# A nanobody against an ASCH domain protein from Lyngbya

The target was an ASCH domain-containing protein from the cyanobacterium Lyngbya, and the sequence used may cover only one domain of it. The site consisted of neighbouring strands, the loop that follows them and the start of a helix. The binder was a 119-residue nanobody (VHH). Every structure and outcome here was computed, and none rests on a binding measurement.

Target sequence: MVALSFSVFKQKLLSGEKTQTVRTPRKSPIKVGCKLQIYWKQRSPTQSQKLFDAECTKIQSILIDSQQRVYLDNTILSAEEVEHFSQLDGFDNSEDFFDYLGEFEGVVIHWKRLAELRK

Starting nanobody: QVQLVESGGGLVQPGGSLRLSCAASGFTFSDFNNYWVRQAPGKGPEWLSHMEKDGSTIKYTDSVKGRFTISRDNAKNTLYLQMNSLKPDDTAVYYCVALRTNNKITPYWGQGTQVTVSS

The two are predicted to dock like this:
């Protein structure tokens, strides 16, 4: 079970609009089927809030180079695909996405929110 | 030293054909996933075609599907792009790209070859 902490996109997380995140690689990689705890500001002793439980549905490798080329697994994304990917990741557009991430190497973690049947 | 060298670009009339070649040295194309990517002035890169390292999977973007054909000659360590029914919108610099498929994305790019489709 792994906690994923966020400091941006709280409303998009809660609404279900955002179901993926770009992260640096972990020493022990997250795998499909892994249980996830989605946290808001987990390292804040006063602001930390668990938002929901989730399950990892897909893991992709990502590289963003110094020329803003985006590699996603075996695919080099077009400008249109980068724009769409940026929006799925919670950004309004690719410019904001690149400003936030810069050059980057890591993984994309996808999830589905788990329904709480006892509620 | 790893090197990719594209050739076969040039000026062609609409409806014409060109065959691009990409010779690799310092690595073997069949050990990497292979791509053709183009970039028009002022635009981001556009993924065109993809061949997996073992040659088993070949994919094309919709804008070139049916007109462009990726192929590889393993004996010559050379990747090809046959381009038919060329349009002015195909005007761009064309790059071959090799990607390592393990946990780390490692792209190698050629220098590019110019294709200009103009009457």
């Amino acid at each position: 079970m792994v906690a994923l902490s966020f400091s941006v996109f709280k409303q998009k997380l809660l609404s279900g609009e955002k179901t993926q995140t770009v992260r640096t690689p972990r020493k022990s990689p997250i795998k499909v089927g892994c249980k996830l705890q989605i946290y808001w500001k987990q390292r804040s002793p006063t602001q930390s809030q668990k938002l929901f439980d989730a399950e990892c549905t897909k893991i992709q490798s990502i590289l963003i180079d110094s020329q803003q080329r985006v590699y996603l697994d075996n695919t080099i994304l077009s400008a249109e695909e980068v724009e769409h990917f940026s929006q799925l990741d919670g950004f309004d557009n690719s410019e904001d996405f690149f400003d936030y991430l810069g050059e980057f190497e890591g993984v994309v973690i996808h999830w589905k929110r788990l329904a709480e049947l006892r509620k | 030293q790893v090197q990719l060298v594209e050739s076969g670009g040039g000026l062609v009339q609409p409806g014409g054909s060109l065959r691009l070649s990409c010779a690799a040295s310092g690595f073997t194309f069949s050990d990497f996933n292979n791509y053709w990517v183009r970039q028009a002035p002022g635009k981001g890169p556009e993924w065109l075609s993809h061949m997996e390292k073992d040659g088993s999977t070949i994919k094309y973007t919709d804008s070139v599907k049916g007109r462009f054909t990726i192929s590889r000659d393993n004996a010559k360590n050379t990747l090809y792009l046959q381009m038919n029914s060329l349009k002015p919108d195909d005007t761009a610099v064309y790059y071959c790209v090799a990607l390592r498929t393990n946990n780390k994305i490692t792209p190698y790019w050629g220098q590019g070859t110019q294709v200009t489709v103009s009457s």

Numbering runs sequentially along each chain and follows no antibody scheme. At the start, the binder's CDR3 and framework Trp109 covered the target's strands around Leu63 and Tyr71, while CDR1 and framework Trp47 met the target loop at Asn74 and Ile76. Each variant was made from the running best and compared with it. All swaps were in the binder.

## CDR2 and the margins of the interface

The first variant changed glutamate 52 to aspartate in CDR2, where the glutamate only grazed target Asn74. The swap was predicted to be tolerated, with about the same result as before, and the starting design remained the running best. The shorter aspartate made no lasting contact, and binder Trp47 moved from target Ile76 to Ser78. The glutamate's light touch apparently contributed little.

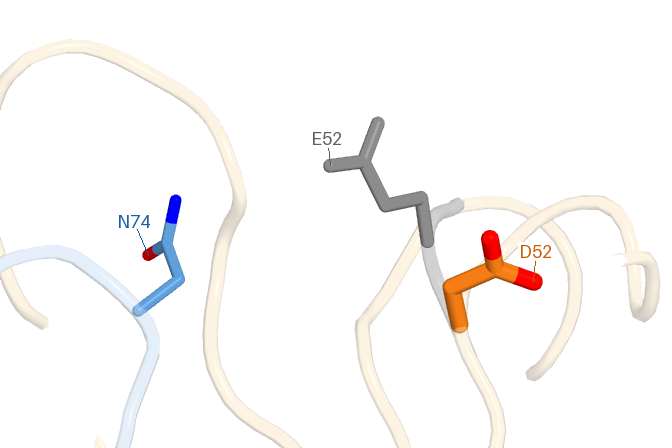
Glutamate 52 to aspartate beside target Asn74, with the old side chain in gray, the new one in orange and target residues in blue. Here and below, any dashes link polar atoms that lie close in one sampled model; the text counts only contacts that most of the models share.

Next came lysine 53 to proline in CDR2 with arginine 100 to lysine in CDR3, neither position being in steady contact with the target. Predicted affinity increased, and both swaps entered the running best. The new residues also stayed clear of the target, and binder Trp47 lost its contact with target Ile76. The contacts did not explain the gain.

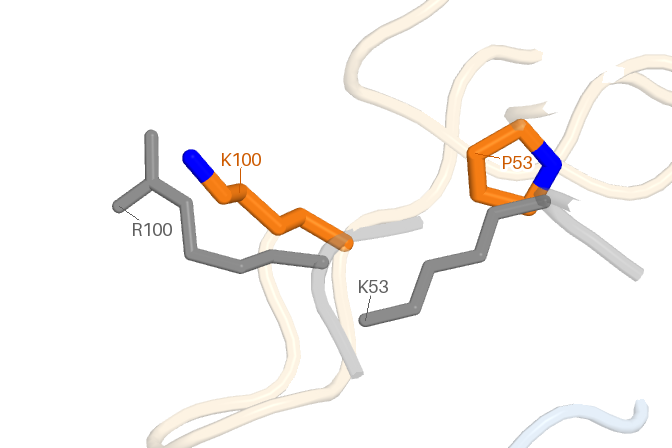
Lysine 53 to proline and arginine 100 to lysine, with no target residue near enough to draw.

## The surface from target Leu63 to Ile76

One variant combined tyrosine 35 to phenylalanine with leucine 99 to phenylalanine. Tyr35, in CDR1, hydrogen-bonded to the backbone of target Asn74 and lay against Ile76; Leu99, in CDR3, rested on target Tyr71 and Asn74. The pair was predicted to be severely damaging. No reliable binding position emerged. A rigid ring at 99 may have crowded the interface, although the change at 35 could also have been responsible.

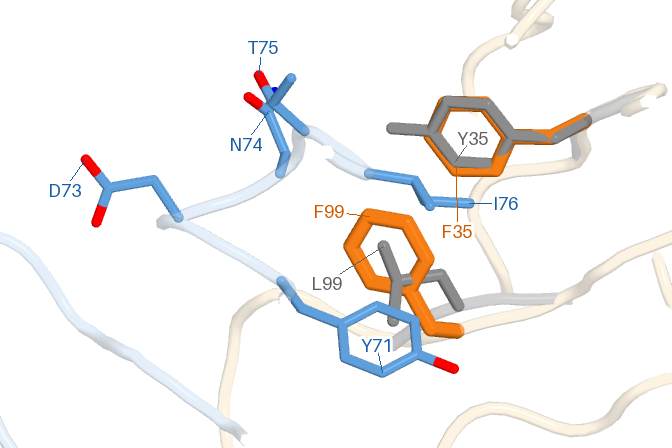
Leucine 99 and tyrosine 35 each to phenylalanine, laid onto the earlier pose near target Tyr71, Asn74 and Ile76.

Leucine 99 to glycine, made alone, acted on the same contact with target Tyr71 and Asn74. Predicted affinity decreased sharply, and the nanobody could not be placed with confidence. Glycine has no side chain and loosens the backbone, so it probably left a gap over the tyrosine ring and a more mobile CDR3.

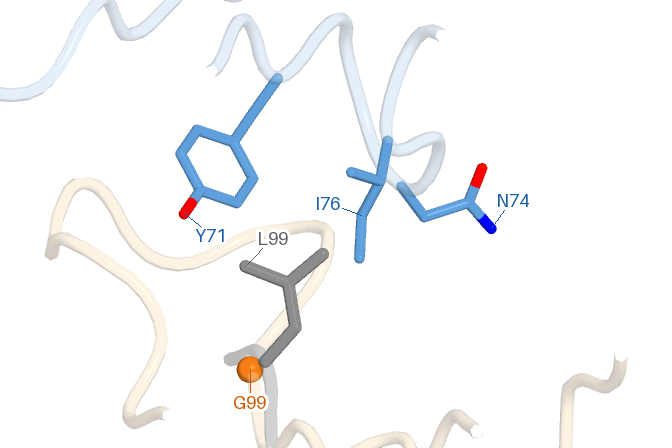
Leucine 99 to glycine, laid onto the earlier pose beside target Tyr71, Asn74 and Ile76.

Leucine 99 to valine was then paired with threonine 101 to asparagine. Both of the old CDR3 residues touched target Asn74, and the leucine also met Tyr71. The modelled interface deteriorated, and neither swap was kept. Val99 retained the leucine's partners and added target Ile76, while the backbone of Asn101 hydrogen-bonded to target Asn74. Valine may have filled the space less snugly, but the contacts offered no clear cause.

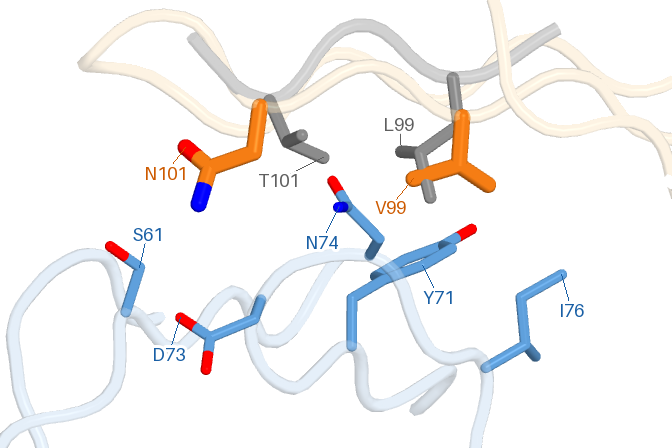
Leucine 99 to valine and threonine 101 to asparagine near target Tyr71, Asp73, Asn74 and Ile76.

Histidine 50 to tyrosine came with proline 107 to leucine. The CDR2 histidine just brushed target Asn74, whereas the CDR3 proline sat against target Leu63 and Tyr71. A large decrease in predicted affinity followed, leaving no dependable model of the complex. Either the added bulk at 50 or the loss of proline's compact, backbone-restraining ring could have accounted for it.

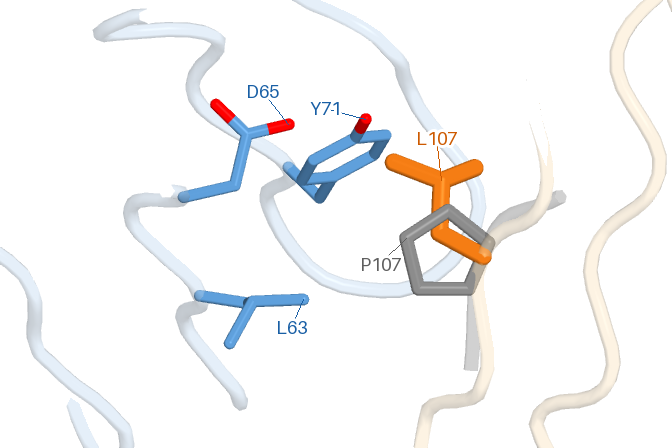
Proline 107 to leucine, laid onto the earlier pose near target Leu63, Asp65 and Tyr71.

Tyrosine 35 to phenylalanine returned, now with proline 107 to isoleucine, altering the contacts with target Asn74 and Ile76 on one side and Leu63 and Tyr71 on the other. The modelled interface deteriorated badly, and the binder's placement became uncertain. Phenylalanine kept the bulk of tyrosine without its hydrogen bond, and isoleucine may have reshaped CDR3; the two effects could not be separated.

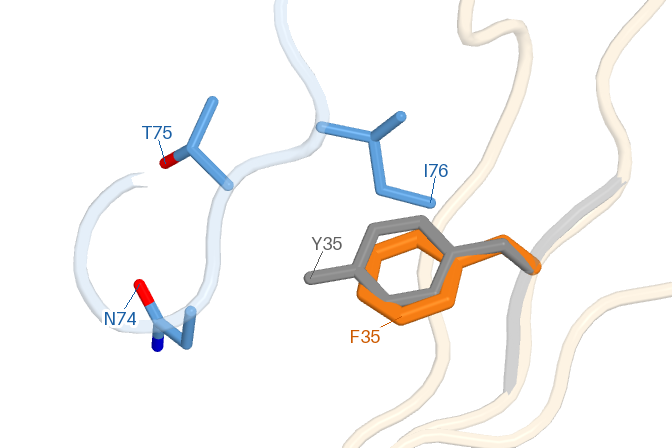
Tyrosine 35 to phenylalanine, laid onto the earlier pose beside target Asn74, Thr75 and Ile76.

Another variant joined tyrosine 35 to glutamine with isoleucine 105 to leucine. Tyr35 still engaged target Asn74 and Ile76, and Ile105 in CDR3 nestled among target Ser61, Ile62, Leu63 and Tyr71. This combination was predicted to be very damaging, and it gave no trustworthy pose. Polar glutamine may have been a poor neighbour for target Ile76, or leucine's different branching may have fitted the strands less well.

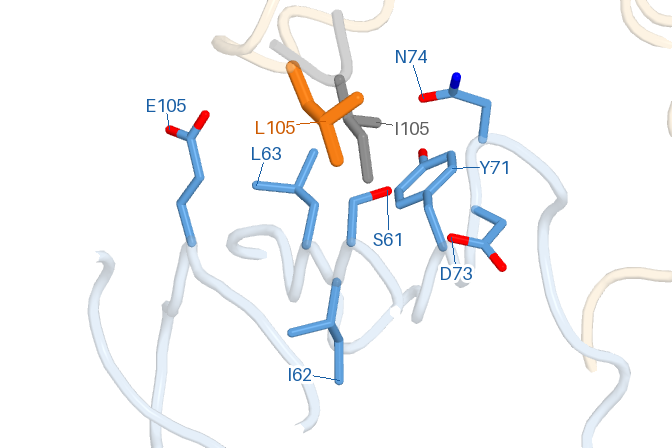
Isoleucine 105 to leucine among target Ser61, Ile62, Leu63 and Tyr71.

## Binder positions 105 and 35

Isoleucine 105 to tryptophan was a single swap at the patch formed by target Ser61, Ile62, Leu63 and Tyr71. Predicted affinity decreased steeply. The complex no longer settled into a credible arrangement, suggesting that the indole was too large for the space and that hydrophobicity alone was not enough.

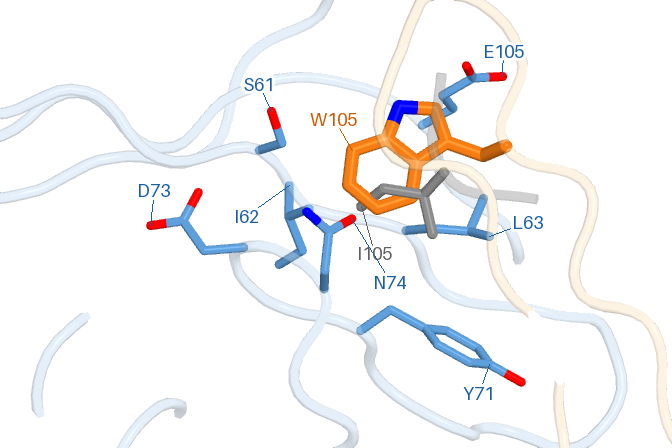
Isoleucine 105 to tryptophan beside target Ser61, Ile62, Leu63 and Tyr71.

Tyrosine 35 to leucine was also made alone, replacing the ring that leaned on target Ile76 and hydrogen-bonded to the Asn74 backbone. It was predicted to be advantageous and was carried into the running best. Leu35 kept the Ile76 contact, and binder His50 now hydrogen-bonded to the backbone of target Asn74. Binder Leu99 also reached target Thr75, and binder Ile105 reached target Asp73. The smaller nonpolar side chain probably let the loop settle closer, with the histidine taking over the tyrosine's polar role.

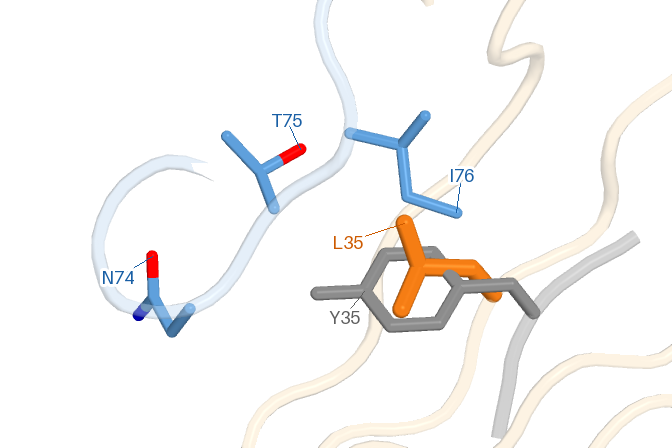
Tyrosine 35 to leucine beside target Asn74, Thr75 and Ile76.

Isoleucine 105 to lysine changed a residue that by now touched target Asp73 as well as Ser61, Ile62, Leu63 and Tyr71. The modelled interface deteriorated greatly, with no convincing bound position. Although a salt bridge to the aspartate was conceivable, a flexible, charged chain was probably ill suited to covering the target's leucine and tyrosine.

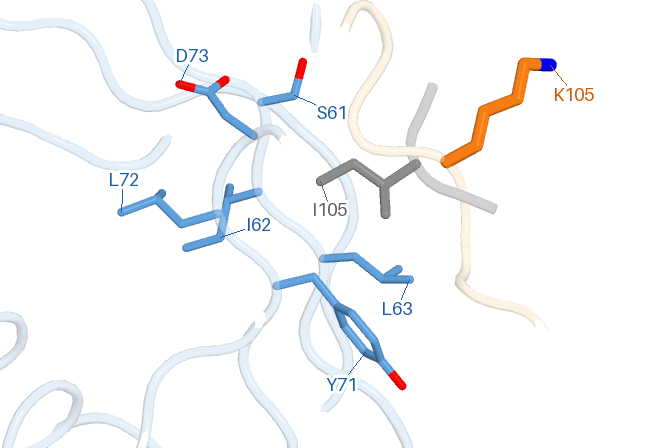
Isoleucine 105 to lysine, laid onto the earlier pose near target Ser61, Leu63, Tyr71 and Asp73.

## The target loop at Asp73 and Asn74 and its surroundings

Glutamate 52 to aspartate was revisited together with threonine 101 to arginine. The glutamate skimmed target Asn74, and the threonine lay against it. Predicted affinity decreased by a large margin. The nanobody shifted, with Arg101 against target Asp73 and Asp52 out of contact. Binder Val37 and Pro45 gained target Ile76, and binder Trp47 gained Thr75. However, the His50 hydrogen bond disappeared, as did the contacts of binder Val97 with target Ile76 and binder Leu99 with target Thr75. The long arginine was the likelier cause, since the aspartate had been tolerated earlier.

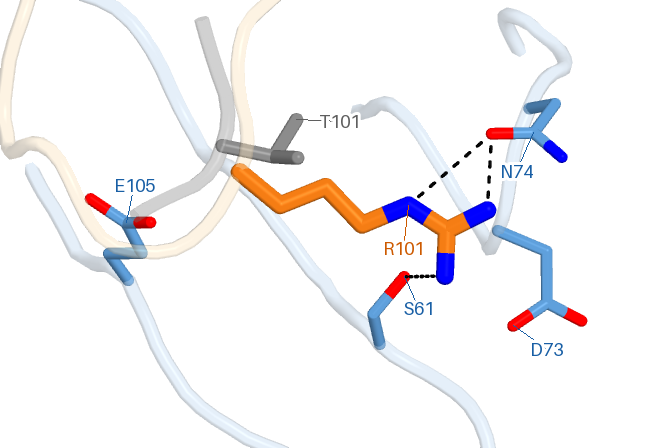
Threonine 101 to arginine near target Ser61, Asp73 and Asn74, with the old binder laid onto the new pose.

Asparagine 33 to alanine and leucine 35 to alanine trimmed the CDR1 side chains touching target Asn74 and Ile76, respectively. The double swap was predicted to be highly damaging. No well-defined complex resulted, presumably because the methyl groups left CDR1 too little with which to hold the loop.

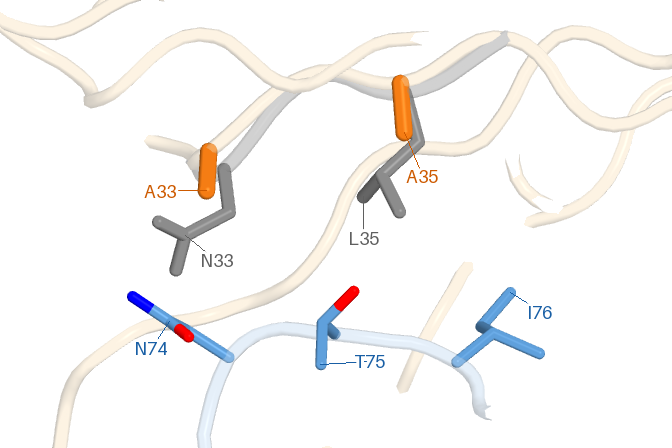
Leucine 35 and asparagine 33 each to alanine, laid onto the earlier pose beside target Asn74, Thr75 and Ile76.

Threonine 101 to arginine was then made by itself, at the contact with target Asn74. Here the modelled interface deteriorated severely. Arg101 lay against target Ser61, and the pose shifted with the same gains and losses elsewhere as in the aspartate pairing, including loss of the His50 hydrogen bond. Arginine alone was thus sufficient, probably because it could not fit where the small threonine had sat.

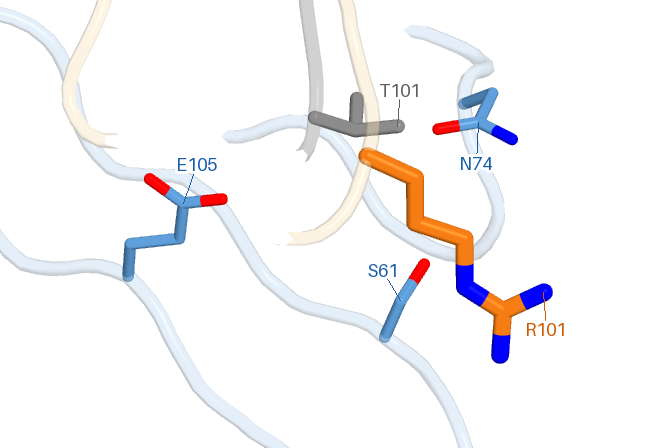
Threonine 101 to arginine near target Ser61, Asn74 and Glu105, with the old binder laid onto the new pose.

Leucine 35 to methionine accompanied isoleucine 105 to valine. The leucine touched target Ile76, and the isoleucine spanned the target's strand patch and Asp73. The result was a large decrease in predicted affinity. Met35 touched target Thr75 and Ile76, but Val105 held no steady contact. That pointed to the shorter valine, though methionine's share was not isolated.

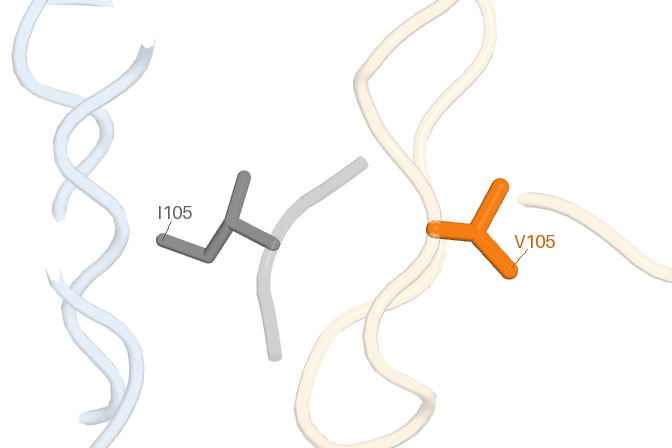
Isoleucine 105 to valine, with the old binder laid onto the new pose and no target residue near enough to draw.

Two CDR3 swaps followed, leucine 99 to isoleucine and threonine 106 to isoleucine. Leu99 lay against target Tyr71, Asn74 and Thr75, while Thr106 had no lasting partner. The modelled interface improved, and this variant became the running best. Ile99 kept the same partners and Ile106 stayed out of contact; target Ile76 regained binder Trp47 and lost binder Val97. A subtle change in CDR3 shape may have helped, but neither swap could be credited alone.

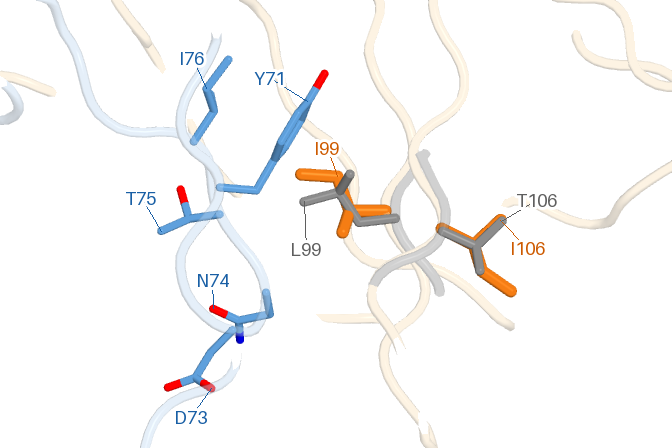
Leucine 99 and threonine 106 each to isoleucine, near target Tyr71, Asn74, Thr75 and Ile76.

Phenylalanine 32 to tyrosine was combined with threonine 101 to arginine. Phe32, in CDR1, made no steady contact, while Thr101 now touched target Asp73 and hydrogen-bonded to its backbone. Predicted affinity decreased, and the swaps were dropped. Tyr32 stayed off the target and Arg101 only grazed target Asn74. Binder Asn33 gained a hydrogen bond to the Asn74 backbone, but binder His50 lost its own. Hydrogen bonds from the backbones of binder Pro45 and Trp47 to target Ala79 and Ser78, respectively, also vanished. Arginine again seemed to unsettle the fit along the loop.

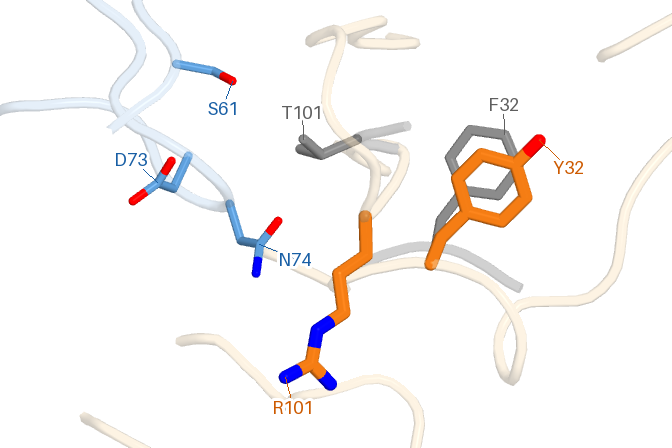
Threonine 101 to arginine and phenylalanine 32 to tyrosine, with target Ser61, Asp73 and Asn74.

Isoleucine 99 to proline was paired with isoleucine 105 to valine. The former isoleucine met target Tyr71, Asn74 and Thr75, and the latter covered the strand patch and Asp73. Together they were predicted to be strongly damaging, and the binding position was left unresolved. Proline may have distorted CDR3 while valine reduced its reach over the strands.

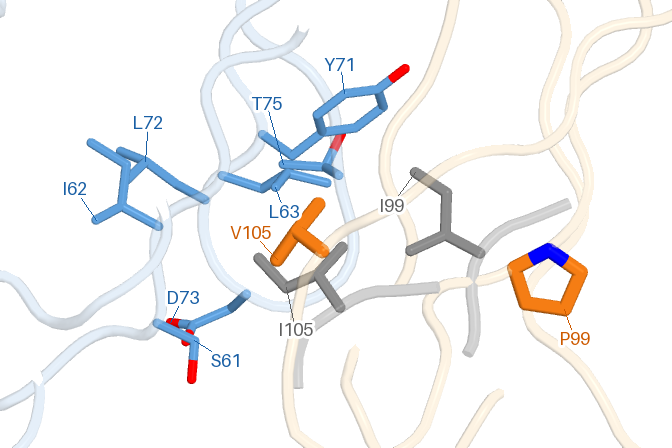
Isoleucine 105 to valine and isoleucine 99 to proline, laid onto the earlier pose near target Leu63, Tyr71, Asp73 and Thr75.

## The whole interface

The best design overall carried tyrosine 35 to leucine, lysine 53 to proline, leucine 99 to isoleucine, arginine 100 to lysine and threonine 106 to isoleucine. Its predicted affinity was far higher than at the start, although the modelled interface was only moderately confident.

Final nanobody: QVQLVESGGGLVQPGGSLRLSCAASGFTFSDFNNLWVRQAPGKGPEWLSHMEPDGSTIKYTDSVKGRFTISRDNAKNTLYLQMNSLKPDDTAVYYCVAIKTNNKIIPYWGQGTQVTVSS

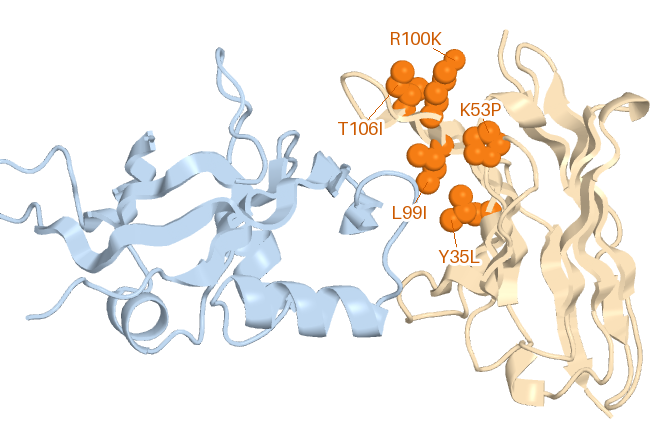
The final complex, with the target in pale blue, the binder in pale orange and side chains that differ from the start as orange spheres.

## What this target wants from a binder

On the target's strands, the predictions favored compact nonpolar side chains around Leu63 and Tyr71: isoleucine at binder 105, proline at 107, and isoleucine or leucine at 99. Binder Trp109, never varied, touched target Arg69, Tyr71 and Ile76 and hydrogen-bonded to the tyrosine.

Along the target loop, they favored leucine at binder 35, finally resting against target Thr75, with modest polar residues around it. Binder Asn33 and His50 hydrogen-bonded to target Asn74, and binder Thr101 to the Asp73 backbone. Framework Pro45 and Trp47, also never varied, extended the interface over target Ile76, Ser78, Ala79 and Glu81.

The clearest things to avoid, on these predictions, were glycine at binder 99, arginine at 101, and tryptophan or lysine at 105. Valine at 105 and replacements for Pro107 also fared poorly, though only ever in combination with other swaps.